Replacements in a minibinder against a Mycobacterium protein

The target is the pyridoxamine 5'-phosphate oxidase N-terminal domain-containing protein from Mycobacterium.

Target sequence: MGEFDPKLRFAQSPVARLATSTPDGTPHLVPVVFALGARRPAEATGADVIYTAVDAKRKTTQRLRRLANLEHNPRASVLVDSYADDWTQLWWVRADGVAAIHRDGEVMRAAYRLLRAKYTQYQSVPLNGPVIAIAVQRWASRHA

Starting binder sequence: SLTSDEMVAVITSLTWHLKKGEKGKKQLKIPLKYIKKNKVTVKELIAFAKENGMDYKELEKLV

Modelled complex:
């Protein structure tokens, strides 16, 4: 119980599942790499923000669906989990929030810095697409 | 220097690659170069990890 820090477990996870909705309400669920941050230092106690970048060159049709979904309905959920054969070690953490899309500017550059710090793959995989920034409104979790 | 969020991100990266042992060694150079460029030492990362309840045992292998 006291050992479980859901935001830290979330931040250190390598992959999350991003849930969005199509205009007609159909759920979409895709894996994403992401970084957890906070708003600027002047908002140090403000909302957590989840950043994920859309790959500009790969998965072009999936990029369009993800962005179109969020442009129509900005509500999003992001889930990380951990499976182990010892079920007393299972946990999951979900963030529910509101997405904004950044195609330039300081938010995008700050997100790129976090993503490059977390994932060495961005040394060779281009990081030049829009950034989805999800302002977290609530956290939910479960652990044994 | 790095922000707190950037510290969490790079500690996460280093920890992943350290846990892979020999298979992760090539990937360590990237986050190590990143912290050097930003004038942050491994000892500072360990201190930050301790302060924030992060696993620092893997990082101790770099000292």
């Amino acid at each position: 119980m006291g050992e479980f820090d859901p935001k830290l477990r979330f931040a250190q996870s390598p992959v999350a599942r991003l849930a969005t909705s199509t205009p007609d309400g159909t759920p979409h669920l895709v894996p994403v790499v992401f970084a957890l941050g906070a708003r600027r230092p002047a908002e140090a106690t403000g909302a957590d923000v989840i950043y994920t970048a859309v790959d500009a060159k790969r998965k072009t049709t999936q990029r369009l669906r993800r962005l179109a979904n969020l442009e129509h309905n900005p509500r999003a959920s992001v889930l990380v989990d951990s499976y182990a054969d010892d079920w007393t070690q299972l946990w999951w953490v979900r963030a529910d929030g509101v997405a904004a899309i950044h195609r330039d500017g300081e938010v995008m550059r700050a997100a790129y810095r976090l993503l490059r710090a977390k994932y060495t793959q961005y040394q060779s995989v281009p990081l030049n697409g829009p950034v989805i920034a999800i302002a977290v409104q609530r956290w939910a979790s479960r652990h044994a | 220097s790095l922000t707190s969020d950037e510290m969490v991100a790079v500690i996460t990266s280093l920890t992943w690659h350290l846990k892979k042992g020999e298979k992760g060694k090539k990937q360590l150079k990237i986050p190590l170069k990143y912290i050097k460029k930003n004038k942050v030492t491994v000892k500072e990362l360990i201190a930050f990890a301790k302060e924030n309840g992060m696993d620092y045992k893997e990082l101790e292998k770099l000292v």

All structures and binding outcomes here are computed predictions, and none has been checked by experiment.

1. Problem: Binder Gln27, in helix 2, grazes target Thr120. How does p.Gln27Asn compare with its parent, the starting design? Solution: Predicted binding is weaker, so the parent stays. Asn27 keeps an amide on a shorter side chain and still grazes target Thr120, so the contacts do not explain the loss.

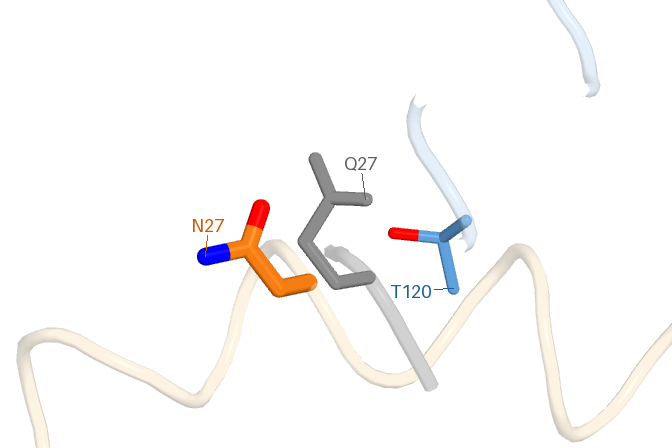
Replacement p.Gln27Asn beside target Thr120, with the old side chain gray, the new one orange and the target blue. The close-ups each come from a single predicted structure, whose polar contacts are dashed; the description keeps to bonds found in a majority of the models.

2. Problem: Binder Tyr34 in helix 2 rests against target Ala117, while binder Asp55 (loop) and Leu59 (helix 4) make no lasting target contact. What do p.Tyr34Phe, p.Asp55Glu and p.Leu59Ile do together? Solution: Predicted binding is improved, and this mutant becomes the parent. Phe34 still meets target Ala117, the other two remain off the interface, and binder Asn38 gains a hydrogen bond to target Arg113. The tyrosine hydroxyl seems dispensable, but no single replacement can take the credit.

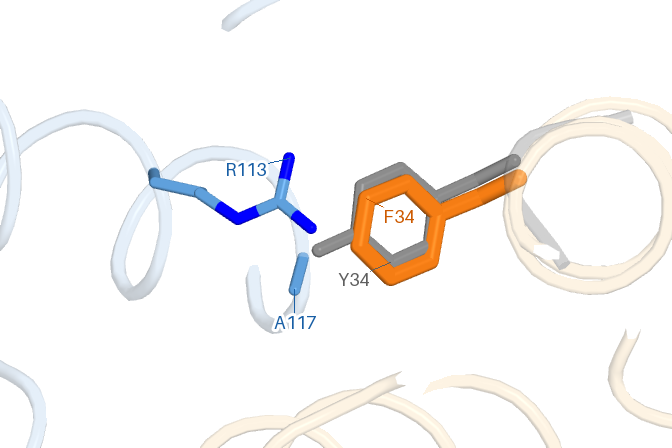
Replacement p.Tyr34Phe with target Arg113 and Ala117.

3. Problem: Binder Val8, in helix 1, lightly touches target Ala11. What follows from p.Val8Ala? Solution: Predicted affinity is lower, and valine stays. Ala8 has no stable target contact. Binder Pro31 settles against target Thr120, but binder Asn38 loses its hydrogen bond to target Arg113. Valine's extra bulk may help position the helix.

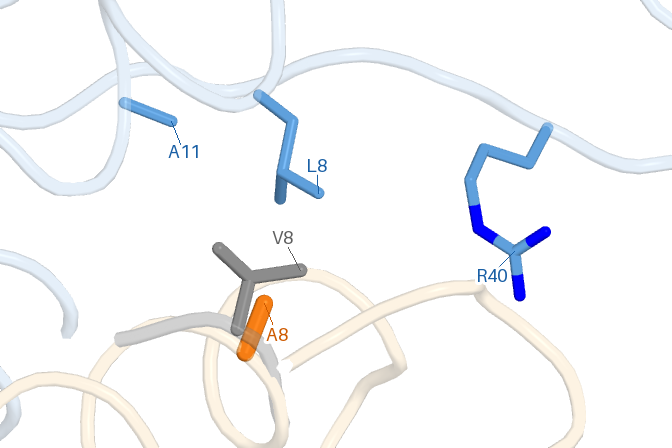
Replacement p.Val8Ala with target Leu8, Ala11 and Arg40.

4. Problem: In binder helix 1, Ser4 has no regular target partner, Glu6 forms a salt bridge with target Arg113 and lies against target Leu114, and Val8 brushes target Ala11. How does a mutant with p.Ser4Leu, p.Glu6Asp and p.Val8Lys fare? Solution: The modelled interaction gets much weaker, and the parent is kept. No reliable bound arrangement emerges. The shorter aspartate may reach the arginine poorly, although either of the other replacements could be responsible.

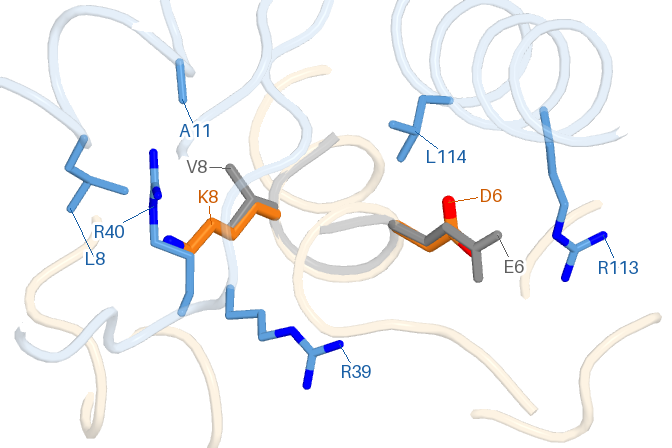
Replacements p.Glu6Asp and p.Val8Lys overlaid on the parent's pose, with target Leu8, Ala11, Arg39, Arg40, Arg113 and Leu114.

5. Problem: Binder Leu18, in helix 1, has no persistent contact with the target. What is the effect of p.Leu18Ala? Solution: It is predicted to strengthen binding and is carried forward. Ala18 also stays off the target, but binder Thr12 gains a hydrogen bond to target Gln12 and contact with target Lys118. The benefit is presumably indirect, perhaps through a small shift in how the helix sits.

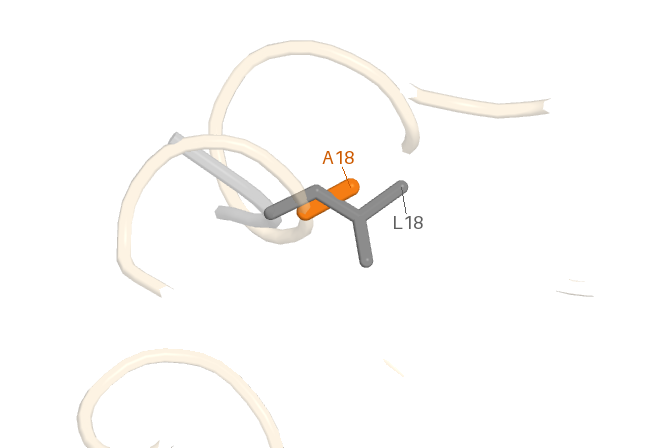
Replacement p.Leu18Ala, with no target residue near enough to draw.

6. Problem: In helix 1, binder Asp5 touches target Gly37 and Leu114 and hydrogen-bonds to the backbone of target Ala38. Binder Glu6 engages target Arg113 and Leu114, and binder Ile11 skims target Gln12. What happens with p.Asp5Ser, p.Glu6Arg and p.Ile11Val? Solution: Predicted binding is greatly reduced, so the parent stands. The mutant cannot be placed with confidence. Removing two negative charges and facing target Arg113 with another arginine is a plausible cause, though the replacements are not tested separately.

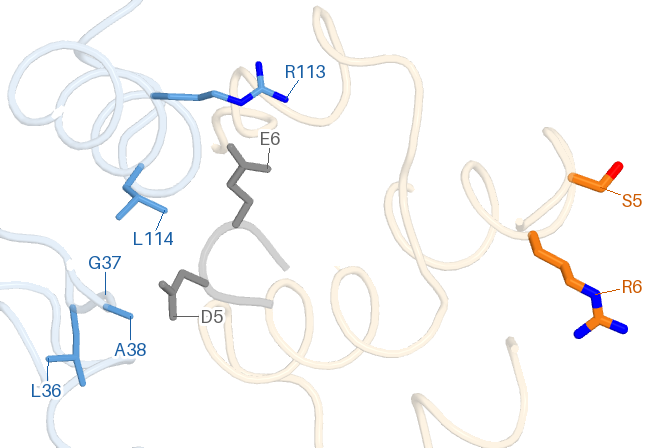
Replacements p.Asp5Ser and p.Glu6Arg overlaid on the parent's pose, with target Leu36, Gly37, Ala38, Arg113 and Leu114.

7. Problem: Binder Trp16 (helix 1) hydrogen-bonds to the backbone of target Gln12 and nestles against target Pro14, Lys118 and Tyr119. Binder Pro31 (helix 2) grazes target Thr120, and binder Met54 (loop) contacts target Leu8 and Gln12. What comes of p.Trp16Ser, p.Pro31Leu and p.Met54Val? Solution: Predicted affinity is far lower, and the mutant is dropped. Ser16 holds none of the tryptophan's contacts, Leu31 rests on target Thr120, and Val54 keeps only target Leu8. Binder Val10 and Ser13 gain contacts, while binder Asp5 loses target Leu114 and binder Asn38 its hydrogen bond. Losing the broad indole ring probably matters, but its share is not isolated.

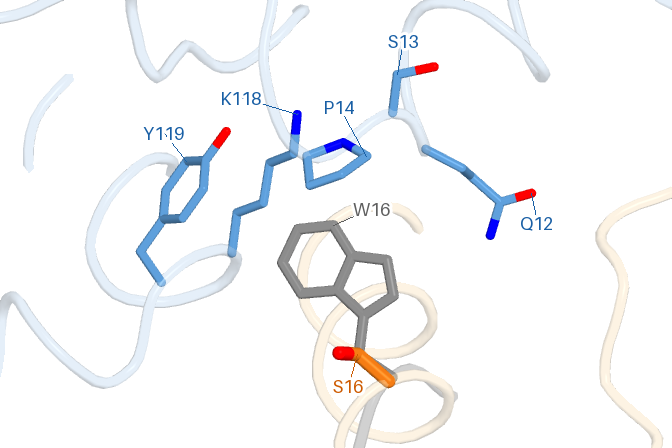
Replacement p.Trp16Ser with target Gln12, Ser13, Pro14, Lys118 and Tyr119.

8. Problem: Binder Val10, in helix 1, just reaches target Ala117. What does p.Val10Glu do? Solution: Predicted binding is much weaker, and the parent remains. There is no dependable model of the complex. A carboxylate is probably costly beside the target's nonpolar alanine, where it could lose water without gaining a charged partner.

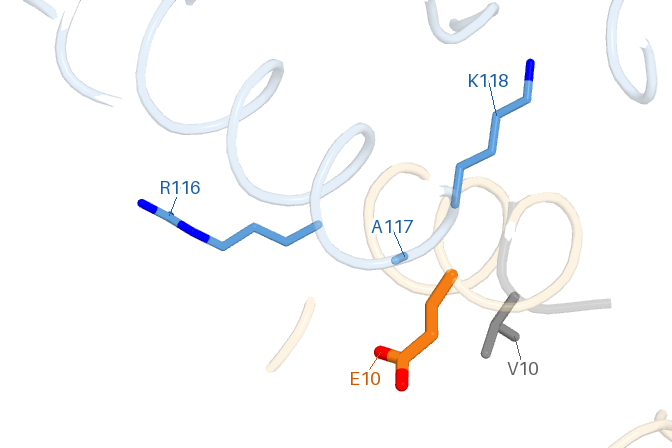
Replacement p.Val10Glu overlaid on the parent's pose, with target Arg116, Ala117 and Lys118.

9. Problem: Binder Val8 (helix 1) brushes target Ala11, and in this parent's helix 2, Gln27 and Asn38 hydrogen-bond to target Thr120 and Arg113, respectively. How do p.Val8Met, p.Gln27Asp and p.Asn38Trp fare together? Solution: The modelled interaction gets far weaker, and none is kept. Met8 grazes target Leu8, Asp27 loses contact, and Trp38 lies across target Arg113, Arg116 and Ala117. Binder Val10, Ser13 and Phe34 gain contacts, but binder Thr12 loses its hydrogen bond and binder Ile30 leaves target Thr120 and Gln123. The new packing apparently fails to repay these losses.

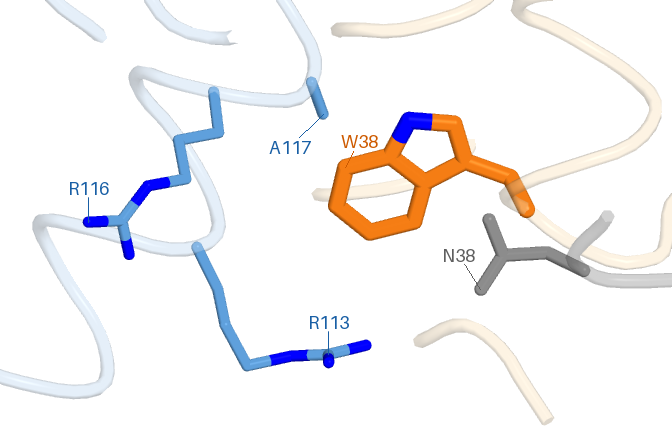
Replacement p.Asn38Trp with target Arg113, Arg116 and Ala117, the parent overlaid on the mutant's pose.

10. Problem: Binder Ile30, in helix 2, sits against target Thr120 and Gln123. What results from p.Ile30Val? Solution: Predicted binding is essentially unchanged, and the parent keeps isoleucine. Val30 touches the same two residues, suggesting that the smaller branched side chain is enough here.

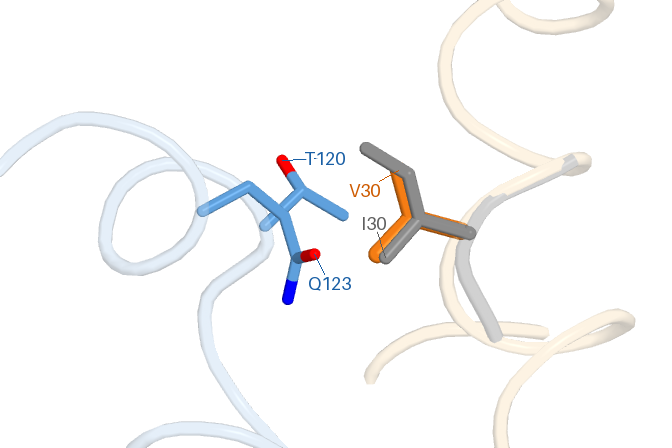
Replacement p.Ile30Val with target Thr120 and Gln123.

11. Problem: Binder Gly53, in a loop, makes glancing contact with target Leu8. How does p.Gly53Ile compare? Solution: Predicted affinity is much lower, so glycine stays. Ile53 makes the same faint contact, which leaves the result unexplained. The loop may need a backbone shape that glycine adopts easily and branched isoleucine resists.

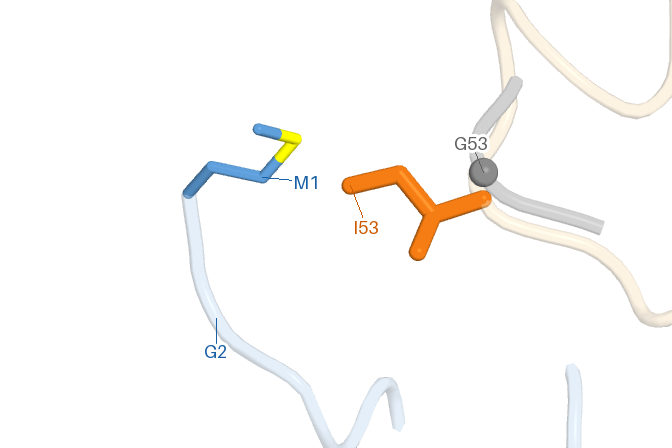
Replacement p.Gly53Ile with target Met1 and Gly2.

12. Problem: Binder Thr12, in helix 1, touches target Gln12 and Lys118 and hydrogen-bonds to the glutamine. What is the effect of p.Thr12Glu? Solution: It is predicted to weaken binding sharply and is discarded. No trustworthy placement is found. Despite the nearby lysine, a long charged side chain may fit poorly in the space that compact threonine occupies.

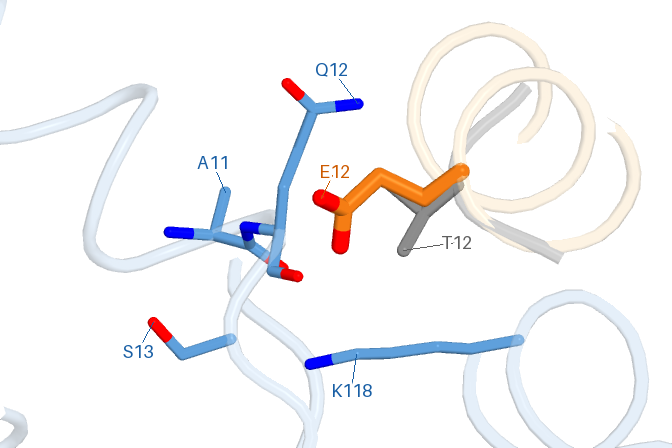
Replacement p.Thr12Glu overlaid on the parent's pose, with target Ala11, Gln12, Ser13 and Lys118.

13. Problem: In helix 1, binder Val10 skims target Ala117 and binder Thr12 engages target Gln12 and Lys118, while binder Glu51 in helix 3 lacks a regular target partner. What do p.Val10Ala, p.Thr12Ser and p.Glu51Lys give? Solution: Predicted binding is far weaker, and the parent is retained. Ala10 still skims target Ala117, and Lys51 stays off the interface. Ser12 touches target Gln12 but lacks the hydrogen bond and the lysine contact. Threonine's methyl group may help seat its hydroxyl, though all three replacements could contribute.

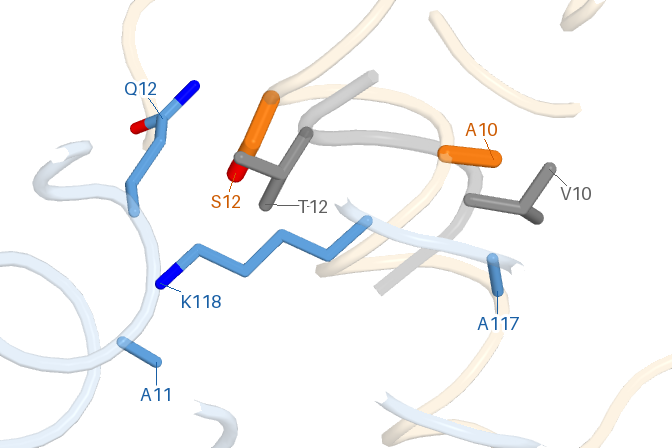
Replacements p.Thr12Ser and p.Val10Ala with target Ala11, Gln12, Ala117 and Lys118.

14. Problem: Binder Leu2 (loop) lightly touches target Arg113, binder Phe34 (helix 2) leans on target Ala117, and binder Asn52 (helix 3) grazes target Leu8. What follows from p.Leu2Ala, p.Phe34Ile and p.Asn52Leu? Solution: Predicted binding is strongly reduced, leaving the parent in place. Ala2 loses contact, while Ile34 and Leu52 keep the earlier partners. Binder Glu6 parts from target Leu114, and binder Thr12 and Asn38 lose their hydrogen bonds. These scattered losses suggest a shifted fit that cannot be traced to one replacement.

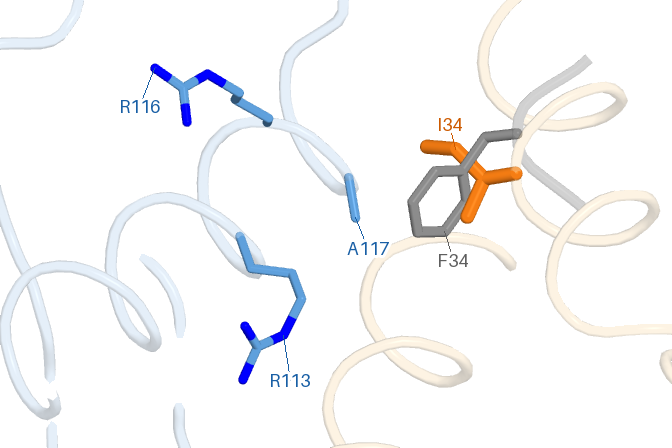
Replacement p.Phe34Ile with target Arg113, Arg116 and Ala117.

15. Problem: Binder Ala9, in helix 1, lies against target Ala117 and Lys118. What happens with p.Ala9Trp? Solution: The modelled interaction gets much weaker, and alanine stays. The mutant has no convincing bound position. The binder and target helices probably approach too closely here to admit an indole ring.

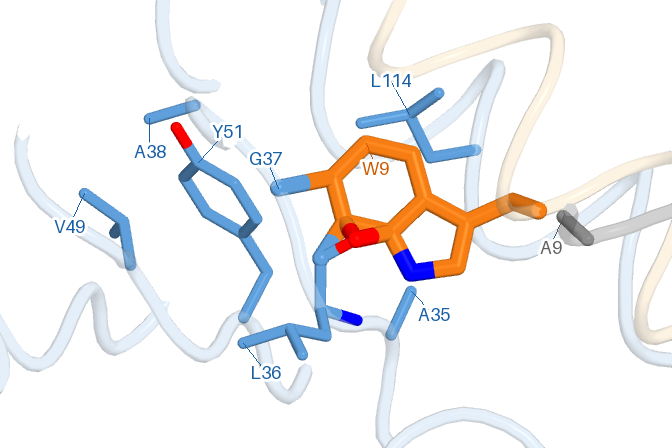
Replacement p.Ala9Trp with target Ala35, Leu36, Gly37, Ala38, Val49, Tyr51 and Leu114.

16. Problem: Binder Val10, in helix 1, brushes target Ala117. What does p.Val10Ala do alone? Solution: Predicted affinity is lower, so valine is kept. Ala10 retains the light touch and binder His17 gains contact with target Thr120, so the contacts offer no clear explanation. Together with the glutamate result, this may reflect a preference for moderate nonpolar bulk. The loss is smaller than in mutant 13, suggesting that the other replacements there added harm.

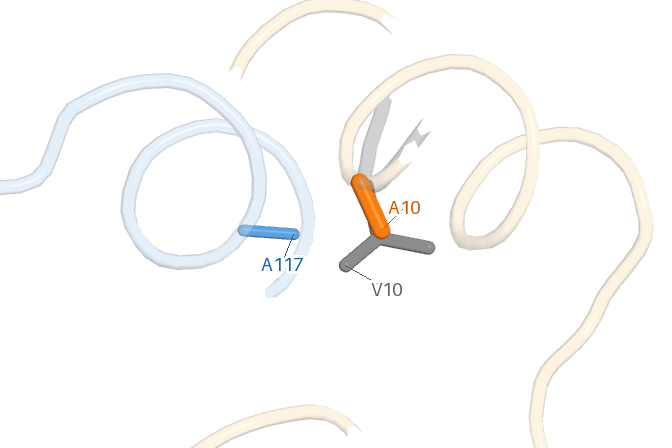
Replacement p.Val10Ala with target Ala117.

17. Problem: Binder Pro31, in helix 2, makes marginal contact with target Thr120. How does p.Pro31Gln fare? Solution: Predicted binding is stronger, and the mutant becomes the parent. Gln31 rests against target Thr120 and hydrogen-bonds to target Gln123 and the backbone of target Ala117. Binder Val10, Ser13 and Phe34 gain contacts, while binder Thr12 loses its hydrogen bond and lysine contact, and binder Ile30 leaves target Gln123. The long amide side chain likely reaches polar groups that proline cannot, and removing proline may also steady the helix.

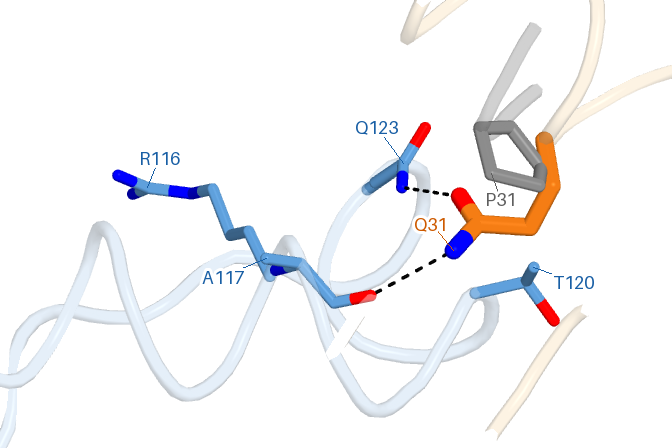
Replacement p.Pro31Gln with target Arg116, Ala117, Thr120 and Gln123.

The best design overall is mutant 17, whose predicted binding is far stronger than that of the starting design, with a confidently modelled interface. It carries p.Leu18Ala, p.Pro31Gln, p.Tyr34Phe, p.Asp55Glu and p.Leu59Ile.

Final binder sequence: SLTSDEMVAVITSLTWHAKKGEKGKKQLKIQLKFIKKNKVTVKELIAFAKENGMEYKEIEKLV

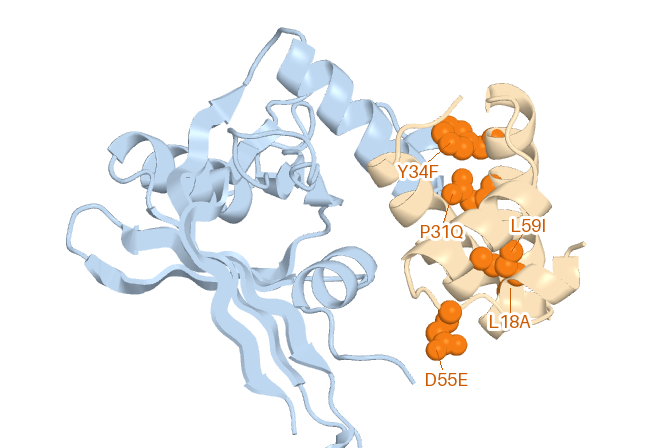
The whole final complex, with the target pale blue, the binder pale orange and side chains that differ from the start as orange spheres.

The predictions favor a binder whose first two helices meet the target helix around Arg113 to Lys118 and the nearby Thr120 and Gln123. Helix 1 carries acids at one end: binder Asp5 forms a salt bridge with target Arg40, and binder Glu6 with target Arg113. Its middle favors a small Ala9, a nonpolar Val10 and a compact Thr12, with binder Ser13 bonding to the backbone of target Ala117. Binder Trp16 supplies a large ring against target Pro14, Lys118 and Tyr119, and binder Met54 covers target Leu8 and Gln12. In helix 2, the favored residues are isoleucine or valine at 30, a hydrogen-bonding glutamine at 31 and phenylalanine at 34. The preferences at binder positions 5, 6, 16, 34 and 54 are less certain, since these change only in combination.

The predictions argue against great bulk at binder position 9, glutamate at 10 or 12, alanine at 8 or 10, asparagine at 27 and isoleucine in place of Gly53. They also favor alanine over leucine at binder position 18, so residues away from the interface deserve attention too.